The starting design is a nanobody, a single antibody domain that grips mainly with three loops, CDR1 to CDR3. Its target is U101-Liphistoxin-Lth1a_1, a protein from the spider Liphistius. Structures and outcomes alike are computed here: every gain, loss or tie is a modelled estimate, not a measurement. Residues are numbered sequentially along each chain, not by an antibody scheme.

Target sequence: MKTLLVMAAVISYFGVYPGKMTGGWKDCSPEESKIKDFAKAAASNISQSSNSLYHSKMFCVTNAKSQVVSGIKYKIVFEMGPTVCKKNKANINIESCEPLEYSHPQTCSITVWDQPWRSSTKFYFEPCTPHVENKCNRG
Starting binder sequence: QVQLQESGGGLVQPGGSLRLSCAASGSDEPVKIMGWYRQPPGKQREWVATIIGEDETEYADSVKGRFAISRDNAKNTVYLQMNDLKPEDTAVYYCNAYEGVHRSWGQGTQVTVSS

A model of the two together, with the target as the first chain:
Amino acid sequence: MKTLLVMAAVISYFGVYPGKMTGGWKDCSPEESKIKDFAKAAASNISQSSNSLYHSKMFCVTNAKSQVVSGIKYKIVFEMGPTVCKKNKANINIESCEPLEYSHPQTCSITVWDQPWRSSTKFYFEPCTPHVENKCNRG
Amino acid sequence: QVQLQESGGGLVQPGGSLRLSCAASGSDEPVKIMGWYRQPPGKQREWVATIIGEDETEYADSVKGRFAISRDNAKNTVYLQMNDLKPEDTAVYYCNAYEGVHRSWGQGTQVTVSS
């Protein structure tokens, strides 16, 4: 009985917020503006880093989840691909560029570690993979 | 959505102390990330302190060593203990909560530090 009381107290302490205060991934709506904004920023970075003559843009977010750590960590999966807009033109609004019709999109996955109270946002990129199945509307 | 209600503001002399409270409701679980911001008269809202999880805390440089944030998860309440108050601490203090991508604010409580 005394051992059970000690075990219950320890269990209660660990059980107060197991994984609910820290750890554990929670699904986020792909349609949330903050999620889309992170994906758009990542797509812009990927586009600028590529050797393509065309700007690429995010088509849609296909999955998102978040996790509380020392901040908020997001895992975001999105589709992106090239547009008709060439990189050698100035003052292009990439979001208004039409997708390049005969190209294949790619699937990209990023992790974002955000501390809004510090105005600190860090991006971590995984290599993009060719997309076999298009889940986004290209218009 | 979580609802936030601040209390504990008031008028205090320089060097004095106040404790602000922020009660959270409308959630079955304690909100993991809560904090305090303040808006001085005629200025933009600025960050003051954040508590992450049970006891991880962060502070703005201007309040470090004078303010302490804490929480009571049984009451779903976050506190801001403010010591050695200065006239520049005069502001409306807002409680803030992050629920994933969503951000909630309280209505604010006035703190005035004046002779």

How does the binder sit? In the model, its CDR1 residues Lys32 and Ile33 lie against the target's Val68, with Lys32 also on Met21 and Ile33 also on Ile72 and Trp117. From CDR2, Thr50 and Ile52 pack on the target's Trp117, Glu56 hydrogen-bonds to Ser70, and Glu58 pairs with Arg118 and hydrogen-bonds to Trp117. The framework's Trp47 covers Trp117 and Arg118. In CDR3, Tyr98 packs on Ile72, Pro116 and Trp117, Val101 on Glu32, Ile35 and Tyr74, while His102 hydrogen-bonds to Glu32. So the target offers a greasy patch around Trp117, with charged residues at its borders.

Q: The first variant carries Glu54Val and Tyr98Val. Glu54, in CDR2, only grazes the target's Met21; Tyr98, in CDR3, packs on Ile72, Pro116 and Trp117. What follows from two valines?

A: The variant is predicted to bind more weakly, and the parent sequence stays. The model finds no dependable placement, so new contacts cannot be read. One likely factor is size: valine has far less surface than tyrosine to lay against that patch, though the two swaps are not separated.

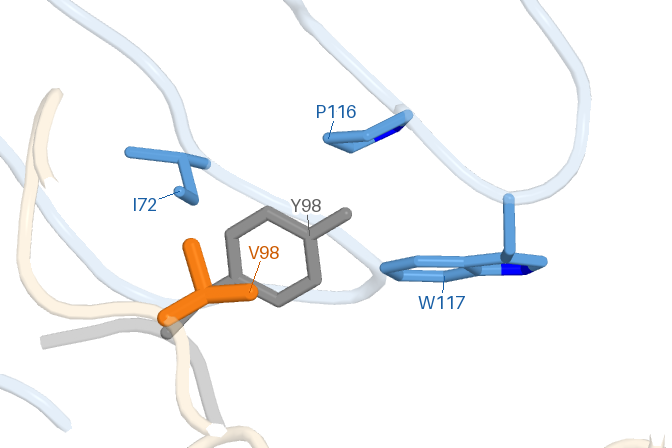
Tyr98Val in close-up, with the old side chain gray, the new one orange and the target's Ile72, Pro116 and Trp117 blue. Throughout, dashed lines are the polar contacts of just the one model drawn; a bond that most other predictions lack is treated as absent in the text.

Q: Next come Glu58Lys in CDR2 and Gly100Asp in CDR3. Glu58 forms a salt bridge with the target's Arg118 and a hydrogen bond to Trp117; Gly100 makes slight contact with Ser66, Ile72 and Tyr74. How does the pair fare?

A: It does worse: weaker binding is predicted, and neither swap is kept. The pose is too uncertain to show what replaces the old contacts. Lysine at 58 would set a positive charge where Arg118 already has one, which probably hurts, but Gly100Asp may contribute too.

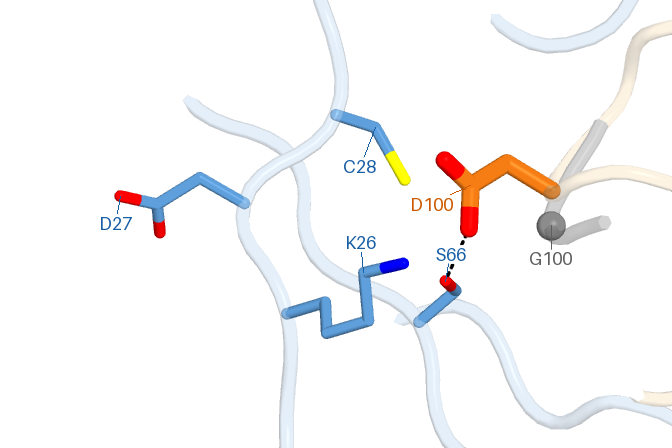
Gly100Asp in close-up, with the target's Lys26, Asp27, Cys28 and Ser66.

Q: Now three swaps at once: Lys32Met, Glu58Asn and Tyr98Met. In the parent sequence, Lys32 packs on the target's Met21 and Val68, Glu58 holds Arg118 and Trp117, and Tyr98 covers Ile72, Pro116 and Trp117. Can uncharged side chains do these jobs?

A: Not together, by this estimate. The variant is predicted to bind more weakly, with no trustworthy pose, so the parent sequence is unchanged. Asparagine is polar but carries no charge to pair with Arg118, a plausible part of the loss.

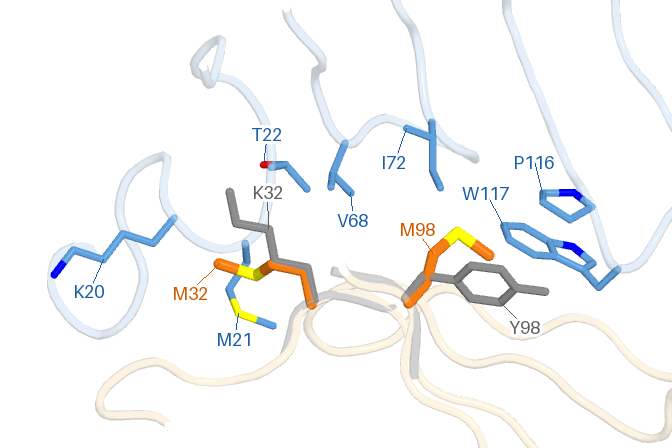
Lys32Met and Tyr98Met laid onto the earlier design's pose, near the target's Met21, Val68, Ile72, Pro116 and Trp117.

Q: Consider Thr50Arg, Ile52Leu and Tyr98Phe. Thr50 packs on the target's Trp117, Ile52 on Ser70 and Trp117, and Tyr98 on Ile72, Pro116 and Trp117. Two of these swaps are mild; what does the trio do?

A: Weaker binding is predicted, and the trio is dropped. No reliable contacts emerge. Arginine at 50 is much larger than threonine and charged, so it may fit poorly beside Trp117, yet the milder swaps cannot be cleared of blame.

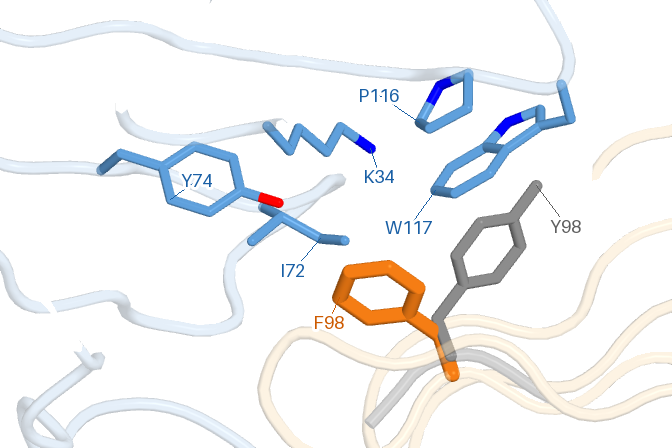
Tyr98Phe laid onto the earlier design's pose, with the target's Lys34, Ile72, Tyr74, Pro116 and Trp117.

Q: Two CDR2 neighbors change next: Glu58Ser and Tyr59Leu. Glu58 bridges to the target's Arg118 and hydrogen-bonds to Trp117, while Tyr59 just brushes Arg118. Is a small polar group enough at 58?

A: The variant is predicted to bind more weakly, so the parent sequence carries on. Its placement is unclear. Serine has no negative charge to offer Arg118, which probably matters, though Tyr59Leu came along with it.

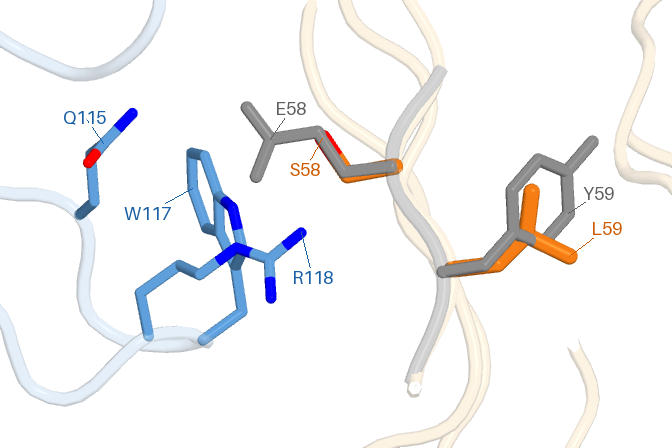
Glu58Ser and Tyr59Leu laid onto the earlier design's pose, beside the target's Gln115, Trp117 and Arg118.

Q: What of Pro30Leu, Glu58Leu and Tyr59Trp? Pro30, in CDR1, has a marginal contact with the target's Met21; Glu58 pairs with Arg118 and hydrogen-bonds to Trp117; Tyr59 skims Arg118.

A: Again the prediction is weaker binding, and nothing is carried forward. The new side chains have no settled positions to describe. Leucine at 58 is greasy where the target presents a charge, a reasonable suspect among three swaps.

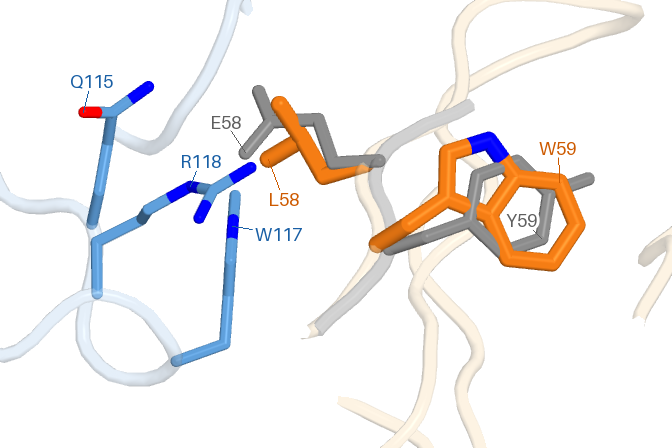
Glu58Leu and Tyr59Trp laid onto the earlier design's pose, with the target's Gln115, Trp117 and Arg118.

Q: A single swap now: Val31Tyr, in CDR1. Val31 has only a faint contact with the target's Met21. Does an aromatic ring change anything here?

A: It does, unfavorably: the variant is predicted to bind more weakly, and valine stays. With no secure pose, the cause is open, but tyrosine's greater bulk may be hard to fit. Since nothing else changed, the loss belongs to this swap.

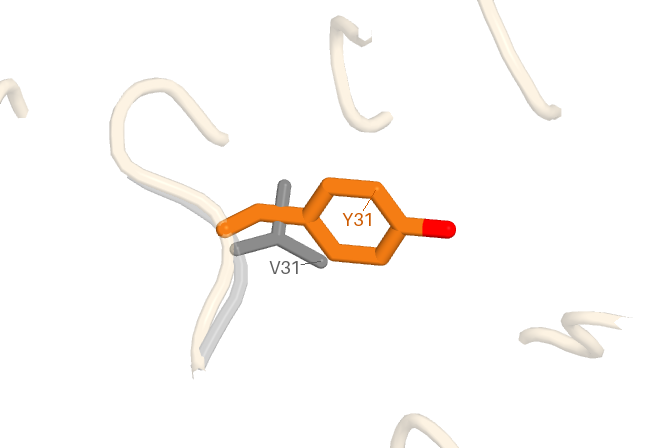
Val31Tyr laid onto the earlier design's pose, with no target residue close enough to be drawn.

Q: Lys32Met returns, this time with Thr50Tyr. Lys32 rests on the target's Met21 and Val68, and Thr50 on Trp117. How does this pairing turn out?

A: It is predicted to bind more weakly than the parent sequence, which is retained. The modelled complex is too unsure to give contacts. Tyrosine is much larger than threonine, so crowding near Trp117 is possible, but the effect of each swap remains unknown.

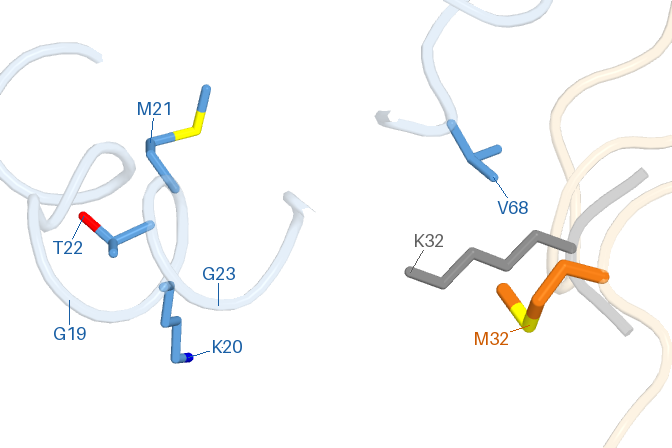
Lys32Met in close-up, with the target's Gly19, Lys20, Met21, Thr22, Gly23 and Val68.

Q: Ile52Met, Glu58His and Tyr59Glu all fall in CDR2. Ile52 packs on the target's Ser70 and Trp117, Glu58 binds Arg118 and Trp117, and Tyr59 hardly meets Arg118. Might an acid at 59 make up for losing the one at 58?

A: There is no sign of it. Weaker binding is predicted, no clear pose appears, and the parent sequence holds. Histidine cannot supply the negative charge that glutamate gave Arg118, which may explain part of the drop.

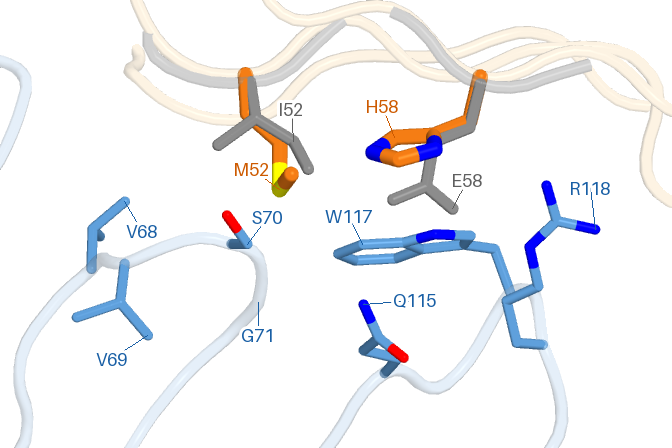
Ile52Met and Glu58His laid onto the earlier design's pose, with the target's Val68, Ser70, Trp117 and Arg118 among the residues drawn.

Q: Tyr59Asp is tested alone. Tyr59 sits at the edge of CDR2 with a slight contact to the target's Arg118. What does an acid do here when Glu58 is left in place?

A: Next to nothing: the variant is predicted to bind about as tightly as the parent sequence, which is kept. Asp59 also makes only slight contact with Arg118. Opposite charges could attract, but they seem to gain little at this spot.

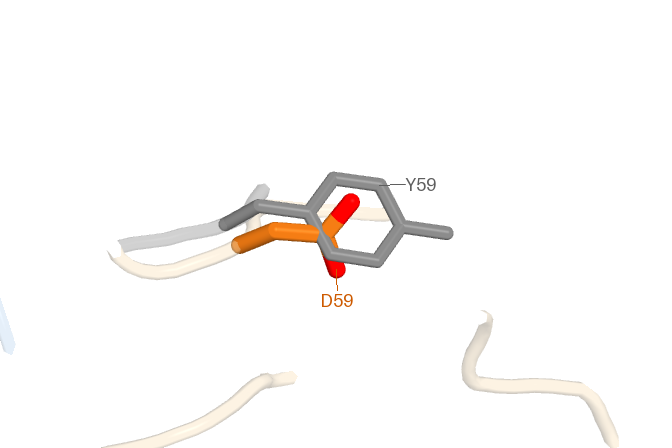
Tyr59Asp in close-up, with no target residue close enough to be drawn.

Q: Lys32Leu and Glu54Asp come next. Lys32 packs on the target's Met21 and Val68; Glu54 has a glancing contact with Met21. One swap removes a charge and the other keeps one. What results?

A: Binding is predicted to be weaker, and both swaps are set aside. The model gives no firm pose, and the old contacts do not explain the loss, since leucine could in principle pack on the same greasy neighbors.

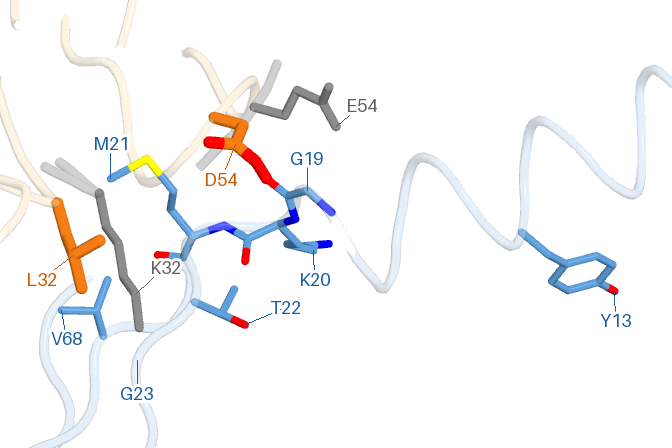
Lys32Leu and Glu54Asp in close-up, with the target's Tyr13, Met21, Gly23 and Val68 among the residues drawn.

Q: In CDR1, Glu29Lys and Pro30Ile arrive together. Glu29 has no lasting contact with the target, and Pro30 touches Met21 only lightly. Can such a quiet corner matter?

A: It appears so: the variant is predicted to bind more weakly, and the parent sequence stays. The new pose is unresolved. Lysine reverses the charge at 29, and the target's nearby Lys20 and Lys26 might repel it; Pro30Ile could equally be involved.

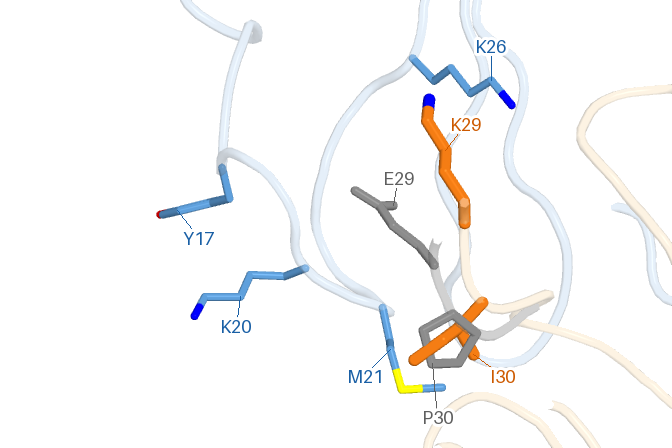
Glu29Lys and Pro30Ile in close-up, with the target's Tyr17, Lys20, Met21 and Lys26.

Q: Val101Pro stands alone in CDR3. Val101 packs on the target's Glu32, Ile35 and Tyr74. What does proline do in its place?

A: This variant is predicted to bind more tightly, and Pro101 joins the parent sequence. It packs on the same three residues, as a similarly nonpolar side chain can. Elsewhere, Ile33 gains packing on Gly71, and Tyr98 gains hydrogen bonds to Lys34 and Tyr74 while losing its packing on Trp117. Those added contacts may account for the gain.

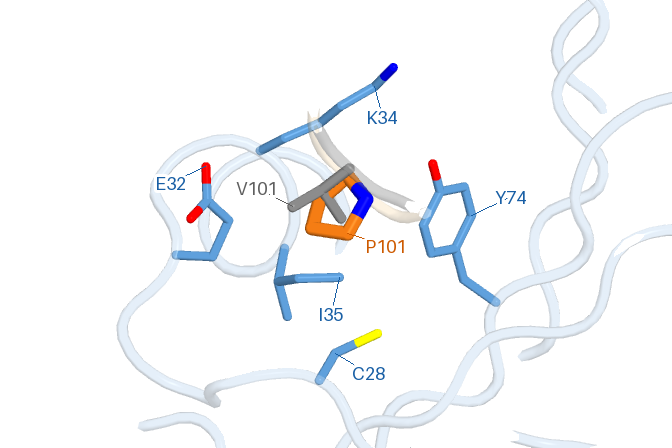
Val101Pro in close-up, with the target's Cys28, Glu32, Lys34, Ile35 and Tyr74.

Q: With Pro101 in place, Ile52Pro and Tyr98Arg are introduced. Ile52 packs on the target's Ser70 and Trp117. Tyr98 now hydrogen-bonds to Lys34, Tyr74 and Asp114 and packs on Ile72 and Pro116. What becomes of the grip?

A: It is predicted to bind far more weakly, and the parent sequence keeps Ile52 and Tyr98. No believable pose remains. Arginine puts a charge beside nonpolar Ile72 and Pro116, a probable handicap, but the share due to Ile52Pro is unknown.

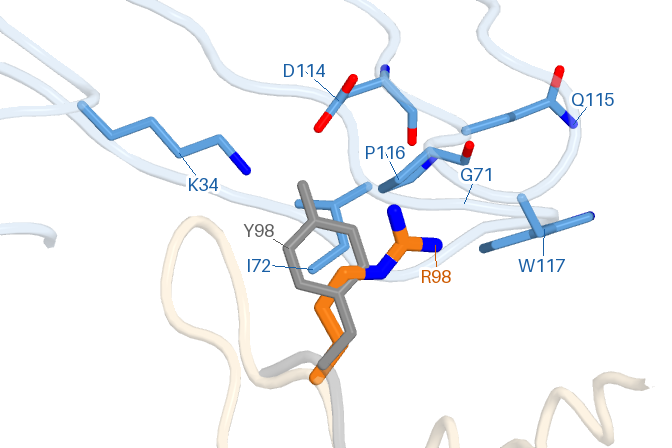
Tyr98Arg laid onto the earlier design's pose, with the target's Lys34, Ile72, Asp114, Pro116 and Trp117 among the residues drawn.

Q: Two arginines enter: Gly53Arg in CDR2 and His102Arg in CDR3. Gly53 barely reaches the target's Met21, while His102 hydrogen-bonds to Glu32 and packs on it. What do the longer, charged side chains bring?

A: The pair is predicted to bind more tightly, and both swaps are carried forward. Arg53 packs on Val68 and hydrogen-bonds to its backbone; Arg102 forms a salt bridge with Glu32. Lost are the hydrogen bond from Tyr98 to Lys34 and the one from Gly100's backbone to Tyr74. Opposite charges at 102 and Glu32 likely help, though the two swaps' shares are not known.

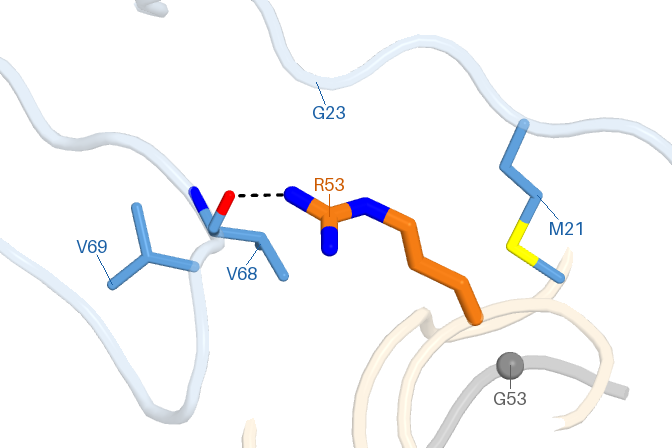
Gly53Arg in close-up, with the target's Met21, Gly23, Val68 and Val69.

Q: On that parent sequence come Glu58Asp, Tyr98Leu and Arg103Gln. Glu58 pairs with the target's Arg118 and hydrogen-bonds to Trp117; Tyr98 packs on Ile72 and Pro116 and hydrogen-bonds to Tyr74 and Asp114; Arg103 packs on Pro116. Do the three swaps cost or pay?

A: They pay: the variant is predicted to bind more tightly, and all three are kept. Asp58 preserves both of Glu58's contacts, as its matching charge allows. Leu98 gives up the hydrogen bonds but packs on Ile72, Pro116 and Trp117, while Gln103 has no steady contact. Trp47 gains packing on Arg118 and Glu56 on Ser70, although Lys32 now lies near the like-charged Lys26. Which swap matters most is unresolved.

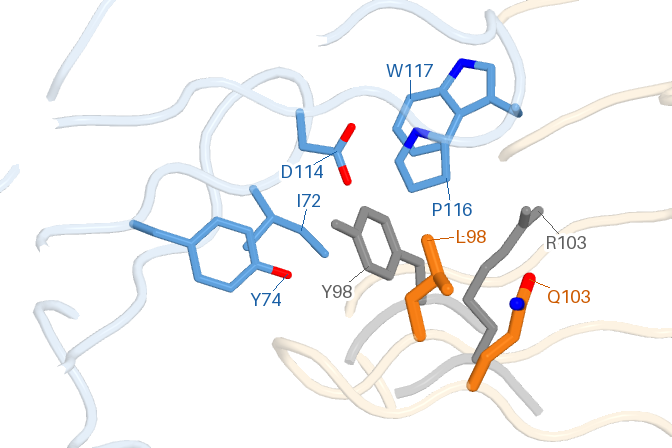
Tyr98Leu and Arg103Gln in close-up, with the target's Ile72, Tyr74, Asp114, Pro116 and Trp117.

This last variant is the best overall, combining Val101Pro, Gly53Arg, His102Arg, Glu58Asp, Tyr98Leu and Arg103Gln. It is predicted to bind far more tightly than the starting design, with a confidently modelled interface.

Final binder sequence: QVQLQESGGGLVQPGGSLRLSCAASGSDEPVKIMGWYRQPPGKQREWVATIIREDETDYADSVKGRFAISRDNAKNTVYLQMNDLKPEDTAVYYCNALEGPRQSWGQGTQVTVSS

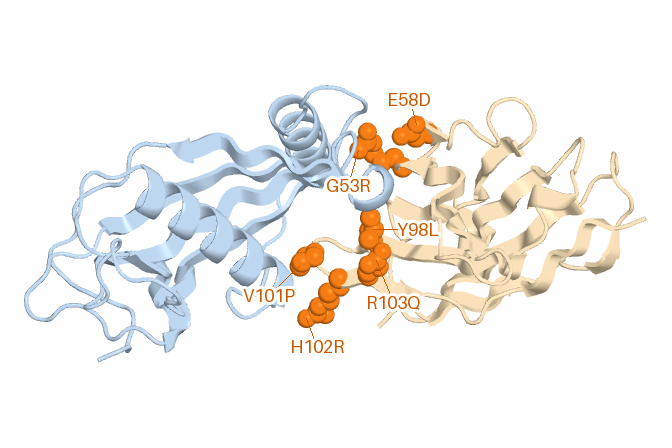
The whole final complex, with the target pale blue, the binder pale orange and the side chains that differ from the start as orange spheres.

What, then, does this target want from a binder? The predictions favor a nonpolar center with matched charges around it. Ile33, Trp47, Thr50, Ile52 and Leu98 all pack on the target's Trp117. At 98, a side chain that packs well is favored: tyrosine and then leucine serve, while valine, methionine, phenylalanine and arginine appear only in weaker variants, always with other swaps. Changes at 50 and 52 also coincide with losses, never in isolation.

Position 58 favors an acid facing Arg118. Glutamate and aspartate both keep that salt bridge, whereas lysine, asparagine, serine, leucine and histidine all accompany weaker predictions, again in company. At 102, arginine suits Glu32, and at 53 it reaches Val68, though these two were tested only together. Proline at 101 has the clearest support, having been tested alone.

Some places call for restraint. Tyrosine at 31 is best avoided, and replacing Lys32 with methionine or leucine has not paid in any combination tried, for reasons the contacts leave unclear. Position 59 tolerates aspartate but offers no evident gain from it. Above all, the predictions advise against putting a positive or greasy side chain opposite Arg118, or a charged one into the nonpolar patch around Ile72 and Pro116.